# Mutating a minibinder against a bacterial response regulator domain

A tyrosine in a loop was the only aromatic residue at the binding site of this target, a bacterial response regulatory domain-containing protein. Prolines lay close by, and a neighbouring helix offered hydrophobic side chains edged with glutamates.

Target: MGQSKPIRPIAIVVEDDDIQREMLALMLEERNFDVLQCEDAETATLALKMRHPSLIITDINLVGKMDGVDLAYYAQQQSSNVRIIVISGHPLPRPLPPGAKFFTKPVYPAALLGEAAQ

Starting minibinder, 93 residues: NPGETPEERRRRKAKSSLKYLLQQGIYFLMDASGGEIYSREEAERLVAEAEDIDGFLKRRDVDRIIELLEGYPESRYARRYAEVIRYFYDFLQ

Predicted complex (target, then binder):
């Protein structure tokens, strides 16, 4: 009996700082994710519609109209199976949707990756 | 920011990136060395100090942190930290 190849999970990384976004992507790529990098929430909503990510990591402070909390609520509405991780250098300004996880910058990489792997 | 020139914005963003990279690089060194380079307590202290990035750059040996990261050439992550930390550090000098 033949085995199907595992499909690589897709992660969306939403961060307007090019360097921080790249480093998050490298971290996730080392964990076998295909990573879609987005500068803003609007681009991320398109990625959520067009792909089937298992993970979205977003900063709260983003360029554009939507912040990362808005995006977290959008992502939850798009799929019950997407893990949502929100990162900020500031305290959480308002509640996240149920099941979303919050990390304050500076983020300890092992803690972030542990959450991403579930 | 009001009254901020494009150059002032570039420097502010460079400092923000450098802070992030130093903090993450310090955590990497703690984990990769099994606490031999930085204990958890020392890593947490250095990460907290880097919140004042201007003070950190004056008081801490950033070149040494870069050198330590370069000690892990098999890690793309460590190599990239070292490259980008050096880039922004040089830019800000």
């Amino acid at each position: 009996m033949g085995q199907s190849k595992p499909i690589r999970p897709i992660a969306i990384v939403v961060e307007d700082d090019d360097i921080q976004r790249e480093m998050l992507a490298l971290m996730l790529e080392e964990r076998n994710f295909d990573v879609l990098q987005c500068e803003d929430a609007e681009t991320a909503t398109l990625a959520l519609k067009m792909r089937h990510p298992s993970l979205i990591i977003t900063d709260i402070n983003l360029v554009g109209k939507m912040d990362g909390v808005d995006l977290a609520y959008y992502a939850q509405q798009q799929s019950s199976n997407v893990r949502i991780i929100v990162i900020s250098g500031h305290p959480l300004p308002r509640p996240l949707p149920p099941g979303a996880k919050f990390f304050t910058k500076p983020v300890y990489p092992a803690a972030l990756l542990g959450e991403a792997a579930q | 920011n009001p009254g901020e020139t494009p150059e002032e914005r570039r420097r502010r963003k460079a400092k923000s990136s450098l802070k992030y990279l130093l903090q993450q690089g310090i955590y990497f060194l703690m984990d990769a060395s099994g606490g031999e380079i930085y204990s958890r307590e020392e890593a947490e202290r250095l990460v907290a100090e880097a919140e004042d990035i201007d003070g950190f750059l004056k008081r801490r040996d950033v070149d040494r942190i870069i050198e330590l990261l370069e000690g892990y050439p098999e890690s793309r992550y460590a190599r990239r930290y070292a490259e980008v930390i050096r880039y922004f550090y040089d830019f800000l000098q």

All structures and binding changes came from a model's assessment of each predicted interface, not from measurement. Mutations were always in the binder, and each mutant was built on and compared with the incumbent, the best design so far.

## R76F, R80W, F88D

On binder helix 5, Arg76 and Arg80 formed salt bridges with the target's Glu29 and Glu22, while Phe88 rested on its Ile19. Predicted affinity fell sharply. No reliable complex emerged, plausibly because both bridges were removed and a charge faced a hydrophobic residue.

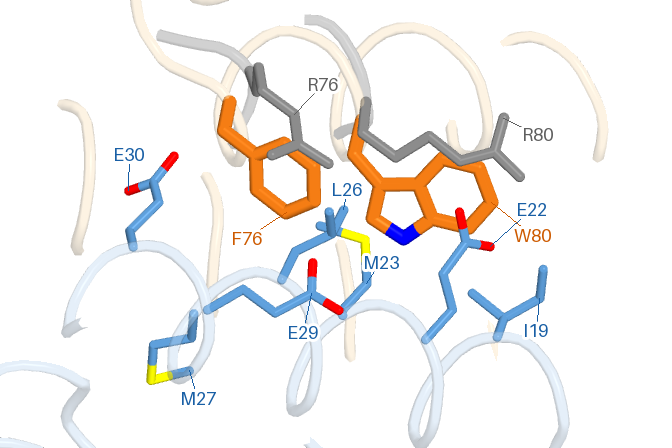
R80W and R76F overlaid on the earlier pose, with old side chains gray, new ones orange, and target residues including Glu22 and Glu29 blue. These views use one predicted model apiece and draw its polar contacts as dashes; the text follows the consensus of the predictions, so the two can differ.

## S17M, Y20R, V47L

Binder Ser17 grazed the target's Asp17 and Ile19, Tyr20 lay against its Gln20 and Met23, and Val47 met its Pro106. The mutant was predicted to bind far more weakly. Its placement was uncertain, though arginine may have replaced the ring's packing surface poorly.

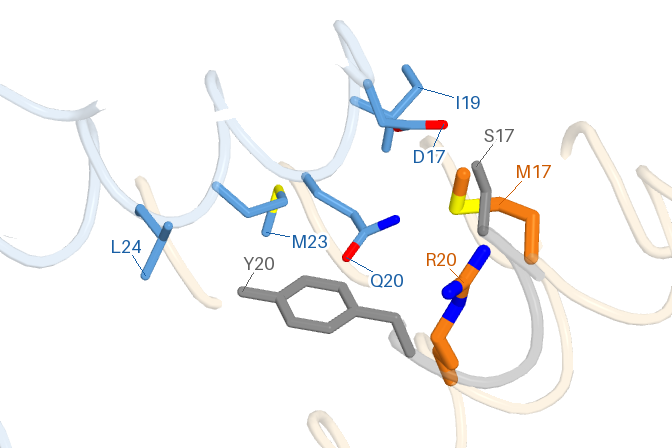
Y20R and S17M near target Asp17, Ile19, Gln20 and Met23.

## V47T, R80M

Binder Val47 touched target Pro106, while Arg80 ran along the target's Glu22, Met23 and Leu26. A large fall in predicted affinity followed. The model found no dependable arrangement; losing arginine's charge or adding polarity beside the proline could have been responsible.

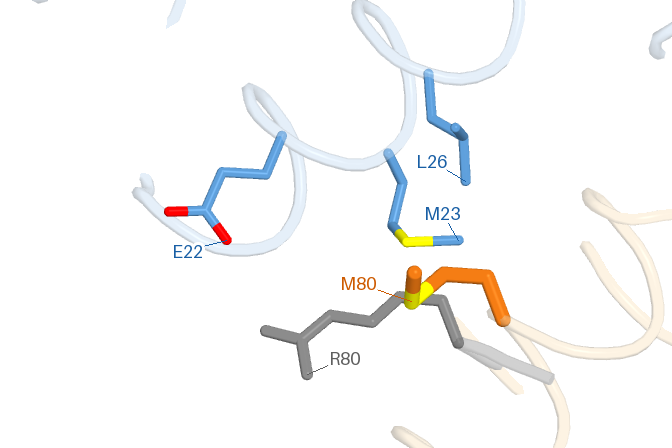
R80M beside target Glu22, Met23 and Leu26.

## S16A, V47S

Binder Ser16 had no consistent partner, whereas Val47 leaned on target Pro106. Predicted affinity dropped steeply. Ser47 hardly reached the proline, and binder Asp31 lost target Tyr108 as Arg40 gained a hydrogen bond to it. Valine's shape probably helped seat the target loop.

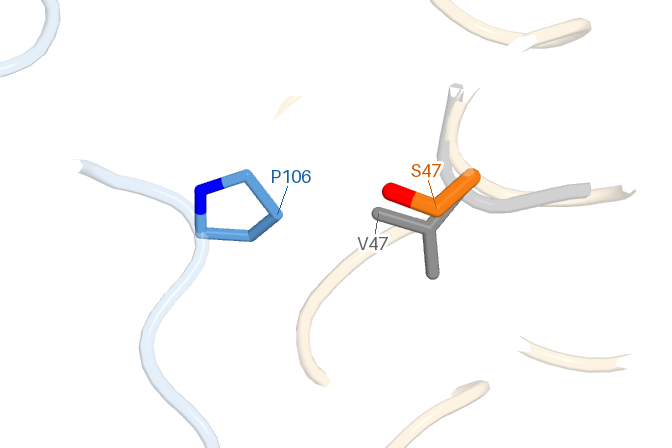
V47S beside target Pro106.

## Y27F, R40L, R76K

Binder Tyr27 covered the target's Tyr108 and Pro109, Arg40 brushed its Tyr108, and Arg76 paired with its Glu29. This mutant was predicted to bind more weakly. Phe27 kept the packing and added target Val107, but Lys76 traded the salt bridge for a backbone hydrogen bond with target Glu30, possibly a poor exchange.

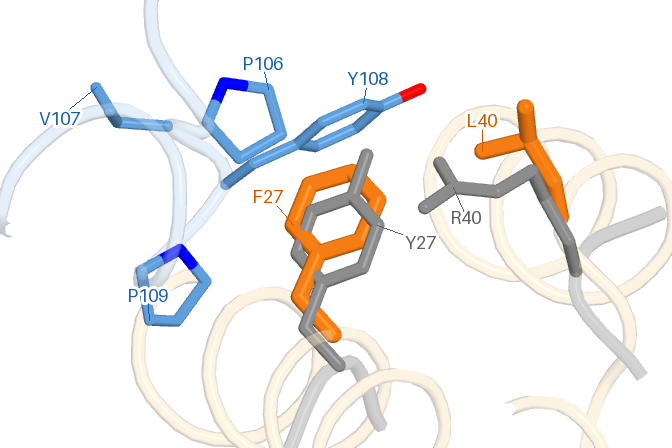
Y27F and R40L along target Pro106 through Pro109.

## D31L, R40M, R80K

Binder Asp31 hydrogen-bonded to target Tyr108, Arg40 skimmed the same residue, and Arg80 bridged to target Glu22. Predicted affinity fell a long way, and no clear binding mode remained. Leucine could not supply aspartate's hydrogen bond, and lysine perhaps lacked arginine's reach.

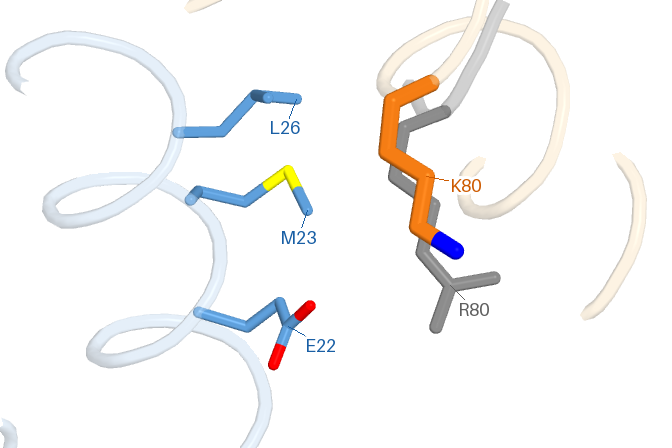
R80K near target Glu22, Met23 and Leu26.

## D31K, E51A, F88K

Binder Asp31 held the target's Tyr108, Glu51 grazed its Pro106, and Phe88 covered its Ile19. The combination was predicted to bind much more weakly. Its position was unresolved, but lysines seemed poor substitutes for a hydrogen-bond acceptor and a hydrophobic ring.

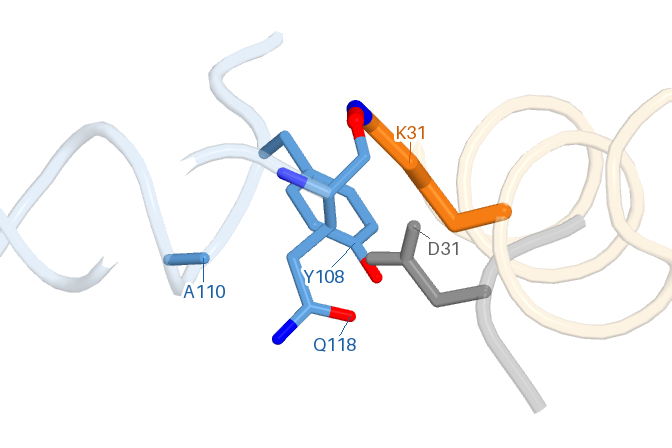
D31K with target Tyr108, Ala110 and Gln118.

## K58R, V84W

Binder Lys58 made no lasting contact, and Val84 sat against target Ile19. Predicted affinity rose, and this mutant replaced the starting design as incumbent. Trp84 kept that packing and hydrogen-bonded to target Glu22. With Arg58 still unengaged, the larger side chain at 84 was the likelier contributor, though it was not tested alone.

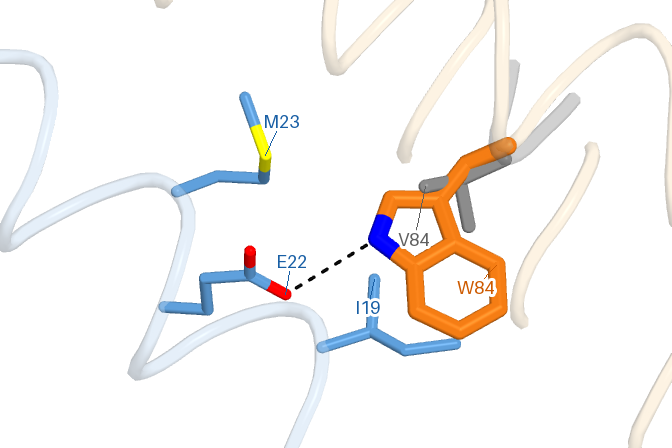
V84W beside target Ile19, Glu22 and Met23.

## Y20T, R40E, E51K

Binder Tyr20 spanned the target's Gln20 and Met23, Arg40 now lay against its Tyr108, and Glu51 brushed its Pro106. Predicted affinity fell heavily. Thr20 reached only target Gln20, and the other two positions disengaged, suggesting that too much packing had gone.

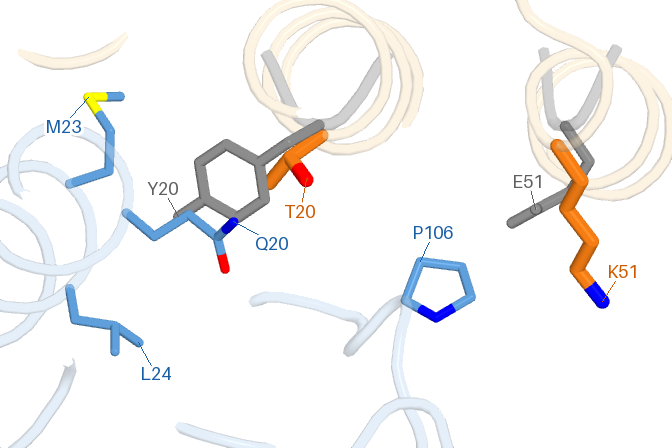
Y20T and E51K with target Gln20, Met23 and Pro106.

## M30Y, V47F, F88Y

Binder Met30, Val47 and Phe88 touched target Tyr108, Pro106 and Ile19, respectively. The mutant was predicted to bind far more weakly and could not be placed reliably. Every replacement was bulkier, so crowding was a reasonable guess.

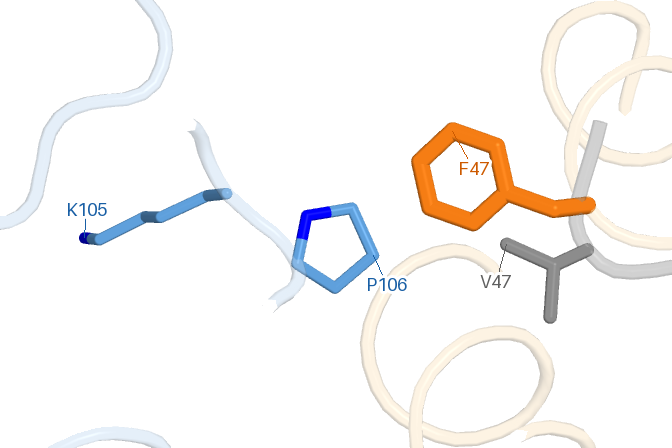
V47F next to target Lys105 and Pro106.

## R40K, E51K, R76E

Binder Arg40 rested on the target's Tyr108, Glu51 skimmed its Pro106, and Arg76 engaged its Glu29 and Glu30. Predicted affinity fell. Lys40 lost contact, Glu76 only grazed the target, and Trp84 lost its hydrogen bond. Repulsion between Glu76 and the target's glutamates probably contributed.

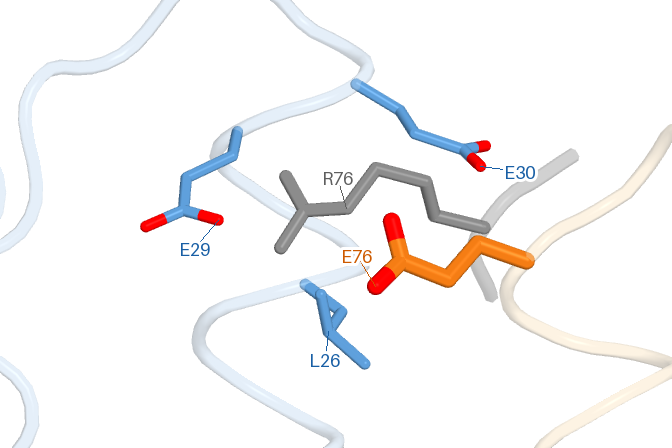
R76E near target Leu26, Glu29 and Glu30.

## Y20I, R40L, R76N

Binder Tyr20 met the target's Gln20 and Met23, Arg40 its Tyr108, and Arg76 its Glu29 and Glu30. The fall in predicted affinity was large. Ile20 retained both partners, but Leu40 disengaged and Asn76 made no salt bridge, so the missing arginines may have mattered.

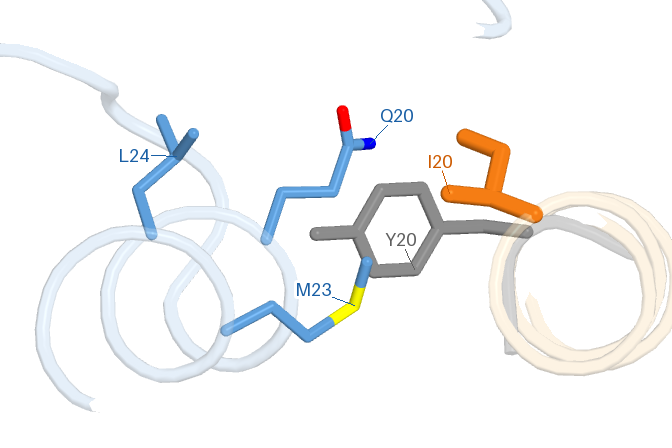
Y20I beside target Gln20, Met23 and Leu24.

## E4D, E51D, Y77F

Binder Glu4 had no regular partner, and Glu51 grazed target Pro106. Tyr77 touched the target's Met23 and Met27 and shared a backbone hydrogen bond with its Glu30. Predicted to bind more tightly, this mutant became the incumbent.

Phe77 additionally packed against target Leu26 and Glu30, while neither new aspartate made steady contact. Elsewhere, binder Lys13 bridged to target Asp17 and Tyr20 reached target Ile19. These gains plausibly outweighed the loss of Trp84's hydrogen bond.

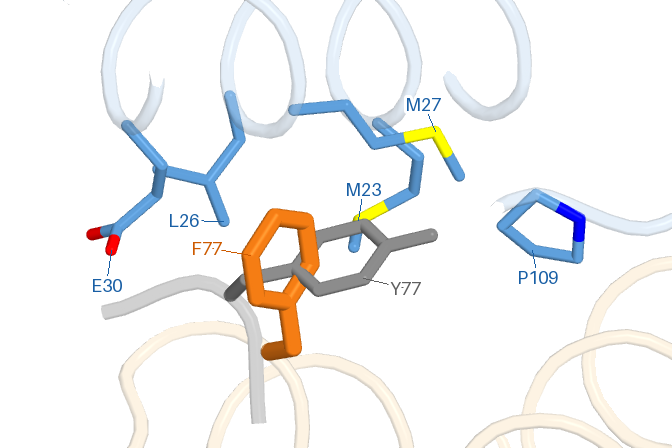
Y77F among target Met23, Leu26, Met27 and Glu30.

## L21W, R76N, F77Y

Binder Leu21 touched the target's Ile19, Arg76 now met its Leu26 and bridged to its Glu30, and Phe77 covered its methionine patch. Predicted affinity plunged, leaving no trustworthy complex. Tyrosine had been accommodated at 77 before, which cast more suspicion on tryptophan's bulk or the lost charge.

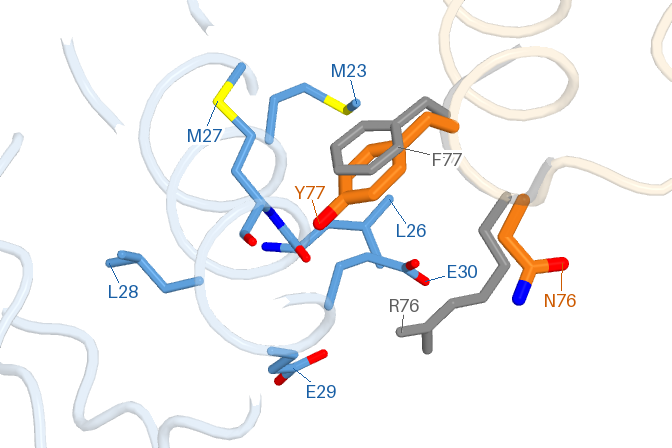
F77Y and R76N overlaid on the earlier pose, near target Leu26, Met27, Glu29 and Glu30.

## Q24H, D31P

Binder Gln24 hydrogen-bonded to the backbone of target Val107, and Asp31 to target Tyr108. The pair was predicted to bind much more weakly. His24 preserved the backbone bond, but Pro31 lost the tyrosine and Tyr20 shed some packing. Proline, lacking an amide hydrogen, may also have disturbed helix 1.

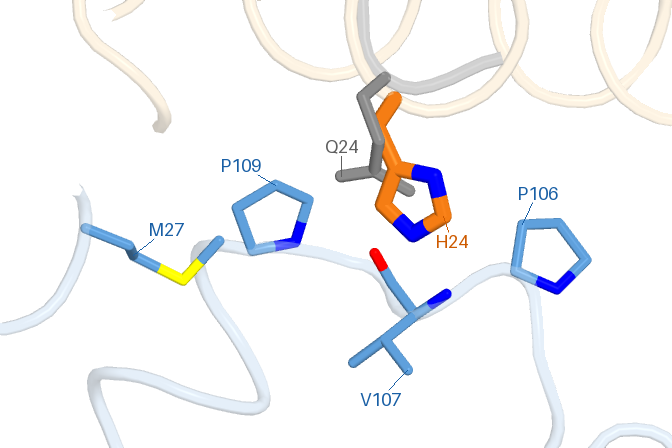
Q24H with target Met27, Pro106, Val107 and Pro109.

## Q24K, R40E, R80I

Binder Gln24 held the target's Val107 backbone, Arg40 brushed its Tyr108, and Arg80 engaged its Glu22 and Met23. Predicted affinity fell sharply. No convincing arrangement appeared, perhaps because polar links to the target's loop and helix were disrupted together.

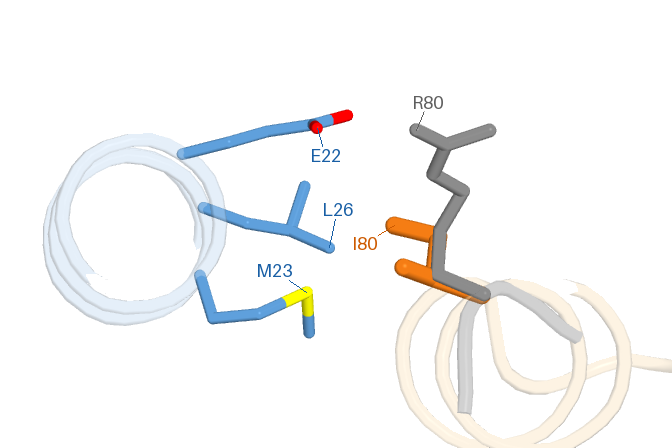
R80I overlaid on the earlier pose, beside target Glu22, Met23 and Leu26.

## Y20N, L21F, Y27W

Binder Tyr20 covered the target's Ile19, Gln20 and Met23, Leu21 shared its Ile19, and Tyr27 lined its Val107 through Pro109. This mutant was predicted to bind far more weakly. The geometry was uncertain, but shrinking one side chain while enlarging two may have spoiled helix 1's fit.

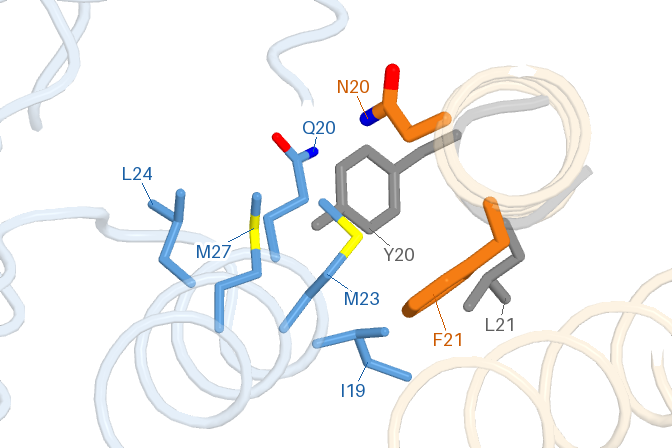
Y20N and L21F near target Ile19, Gln20 and Met23.

## R60Y, F77R, W84L

Binder Arg60 sat unengaged in a loop, Phe77 touched the target's Met23, Leu26, Met27 and Glu30, and Trp84 met its Ile19. Predicted affinity rose, making this the incumbent.

Arg77 kept all of phenylalanine's partners and added a salt bridge to target Glu30. Its hydrocarbon stem and charged tip seemed well suited to a hydrophobic patch with an acidic rim. Leu84 still covered target Ile19, binder Arg80 packed more broadly, and Tyr60 stayed unengaged. No single mutation could be credited.

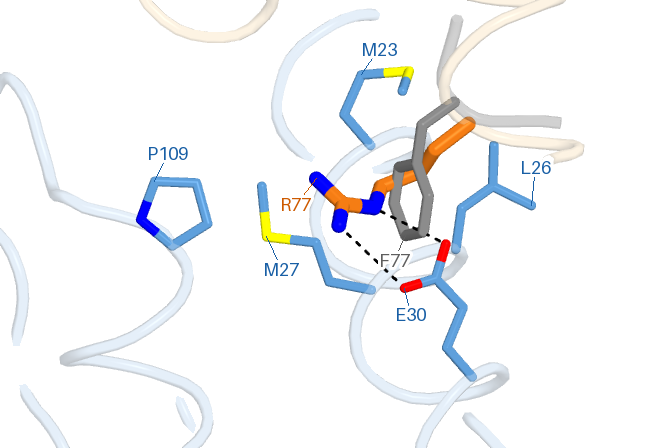
F77R among target Met23, Leu26, Met27 and Glu30.

## K13N, L21V, R80Y

Binder Lys13 and Arg80 bridged to the target's Asp17 and Glu22, while Leu21 touched its Ile19. Predicted affinity fell steeply. Asn13 disengaged, Val21 shifted to target Met23, and Tyr80 kept arginine's packing without its charge. Losing both salt bridges was a likely cause.

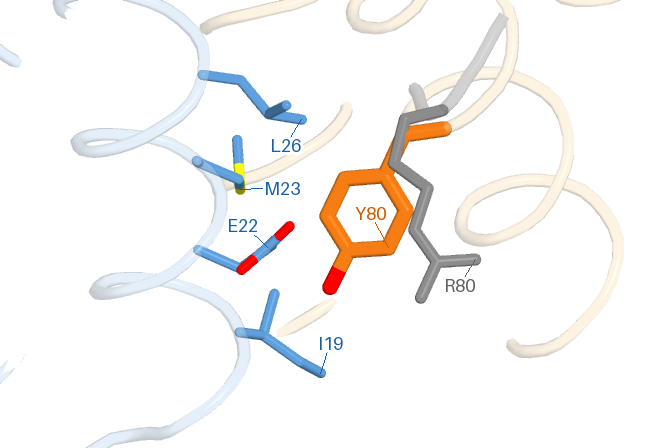
R80Y near target Ile19, Glu22, Met23 and Leu26.

## The overall best: E4D, E51D, K58R, R60Y, Y77R, V84L

The incumbent produced by R60Y, F77R and W84L finished best and was predicted to bind far more tightly than the start.

Final sequence: NPGDTPEERRRRKAKSSLKYLLQQGIYFLMDASGGEIYSREEAERLVAEADDIDGFLRRYDVDRIIELLEGYPESRRARRYAELIRYFYDFLQ

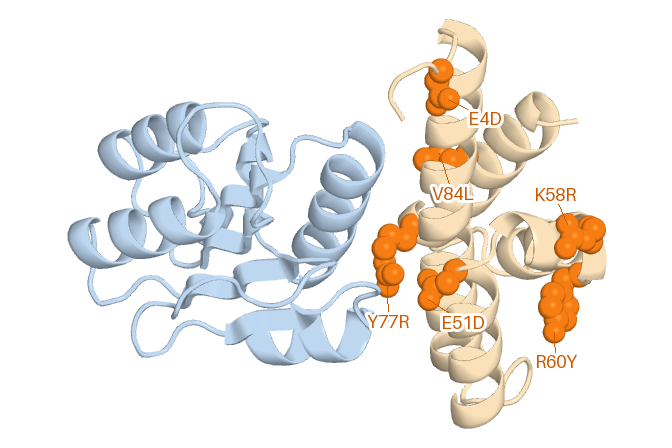
The whole final complex, with the target pale blue, the binder pale orange, and side chains differing from the start as orange spheres.

## What the predictions favored

Against the target's Ile19, Met23, Leu26 and Met27, the predictions favored broad packing: binder aromatics at 20, 81 and 88, leucines at 21 and 84, and a long stem at 77. Around that patch they favored positive charge, with binder Lys13, Arg80, Arg76 and Arg77 meeting target Asp17, Glu22, Glu29 and Glu30, respectively.

Along the target's loop, they favored compact binder Val47 and Gln23 at its Pro106, and a hydrogen-bonding side chain at 24 for its Val107 backbone. Binder Tyr27, Met30, Asp31 and Arg40 surrounded target Tyr108.

Because mutations came in groups, the individual warnings remained inferences. The predictions argued against replacing the binder's arginines at 76 or 80, removing the ring at 20, changing the valine at 47, giving up the acceptor at 31, or putting a charge at 88.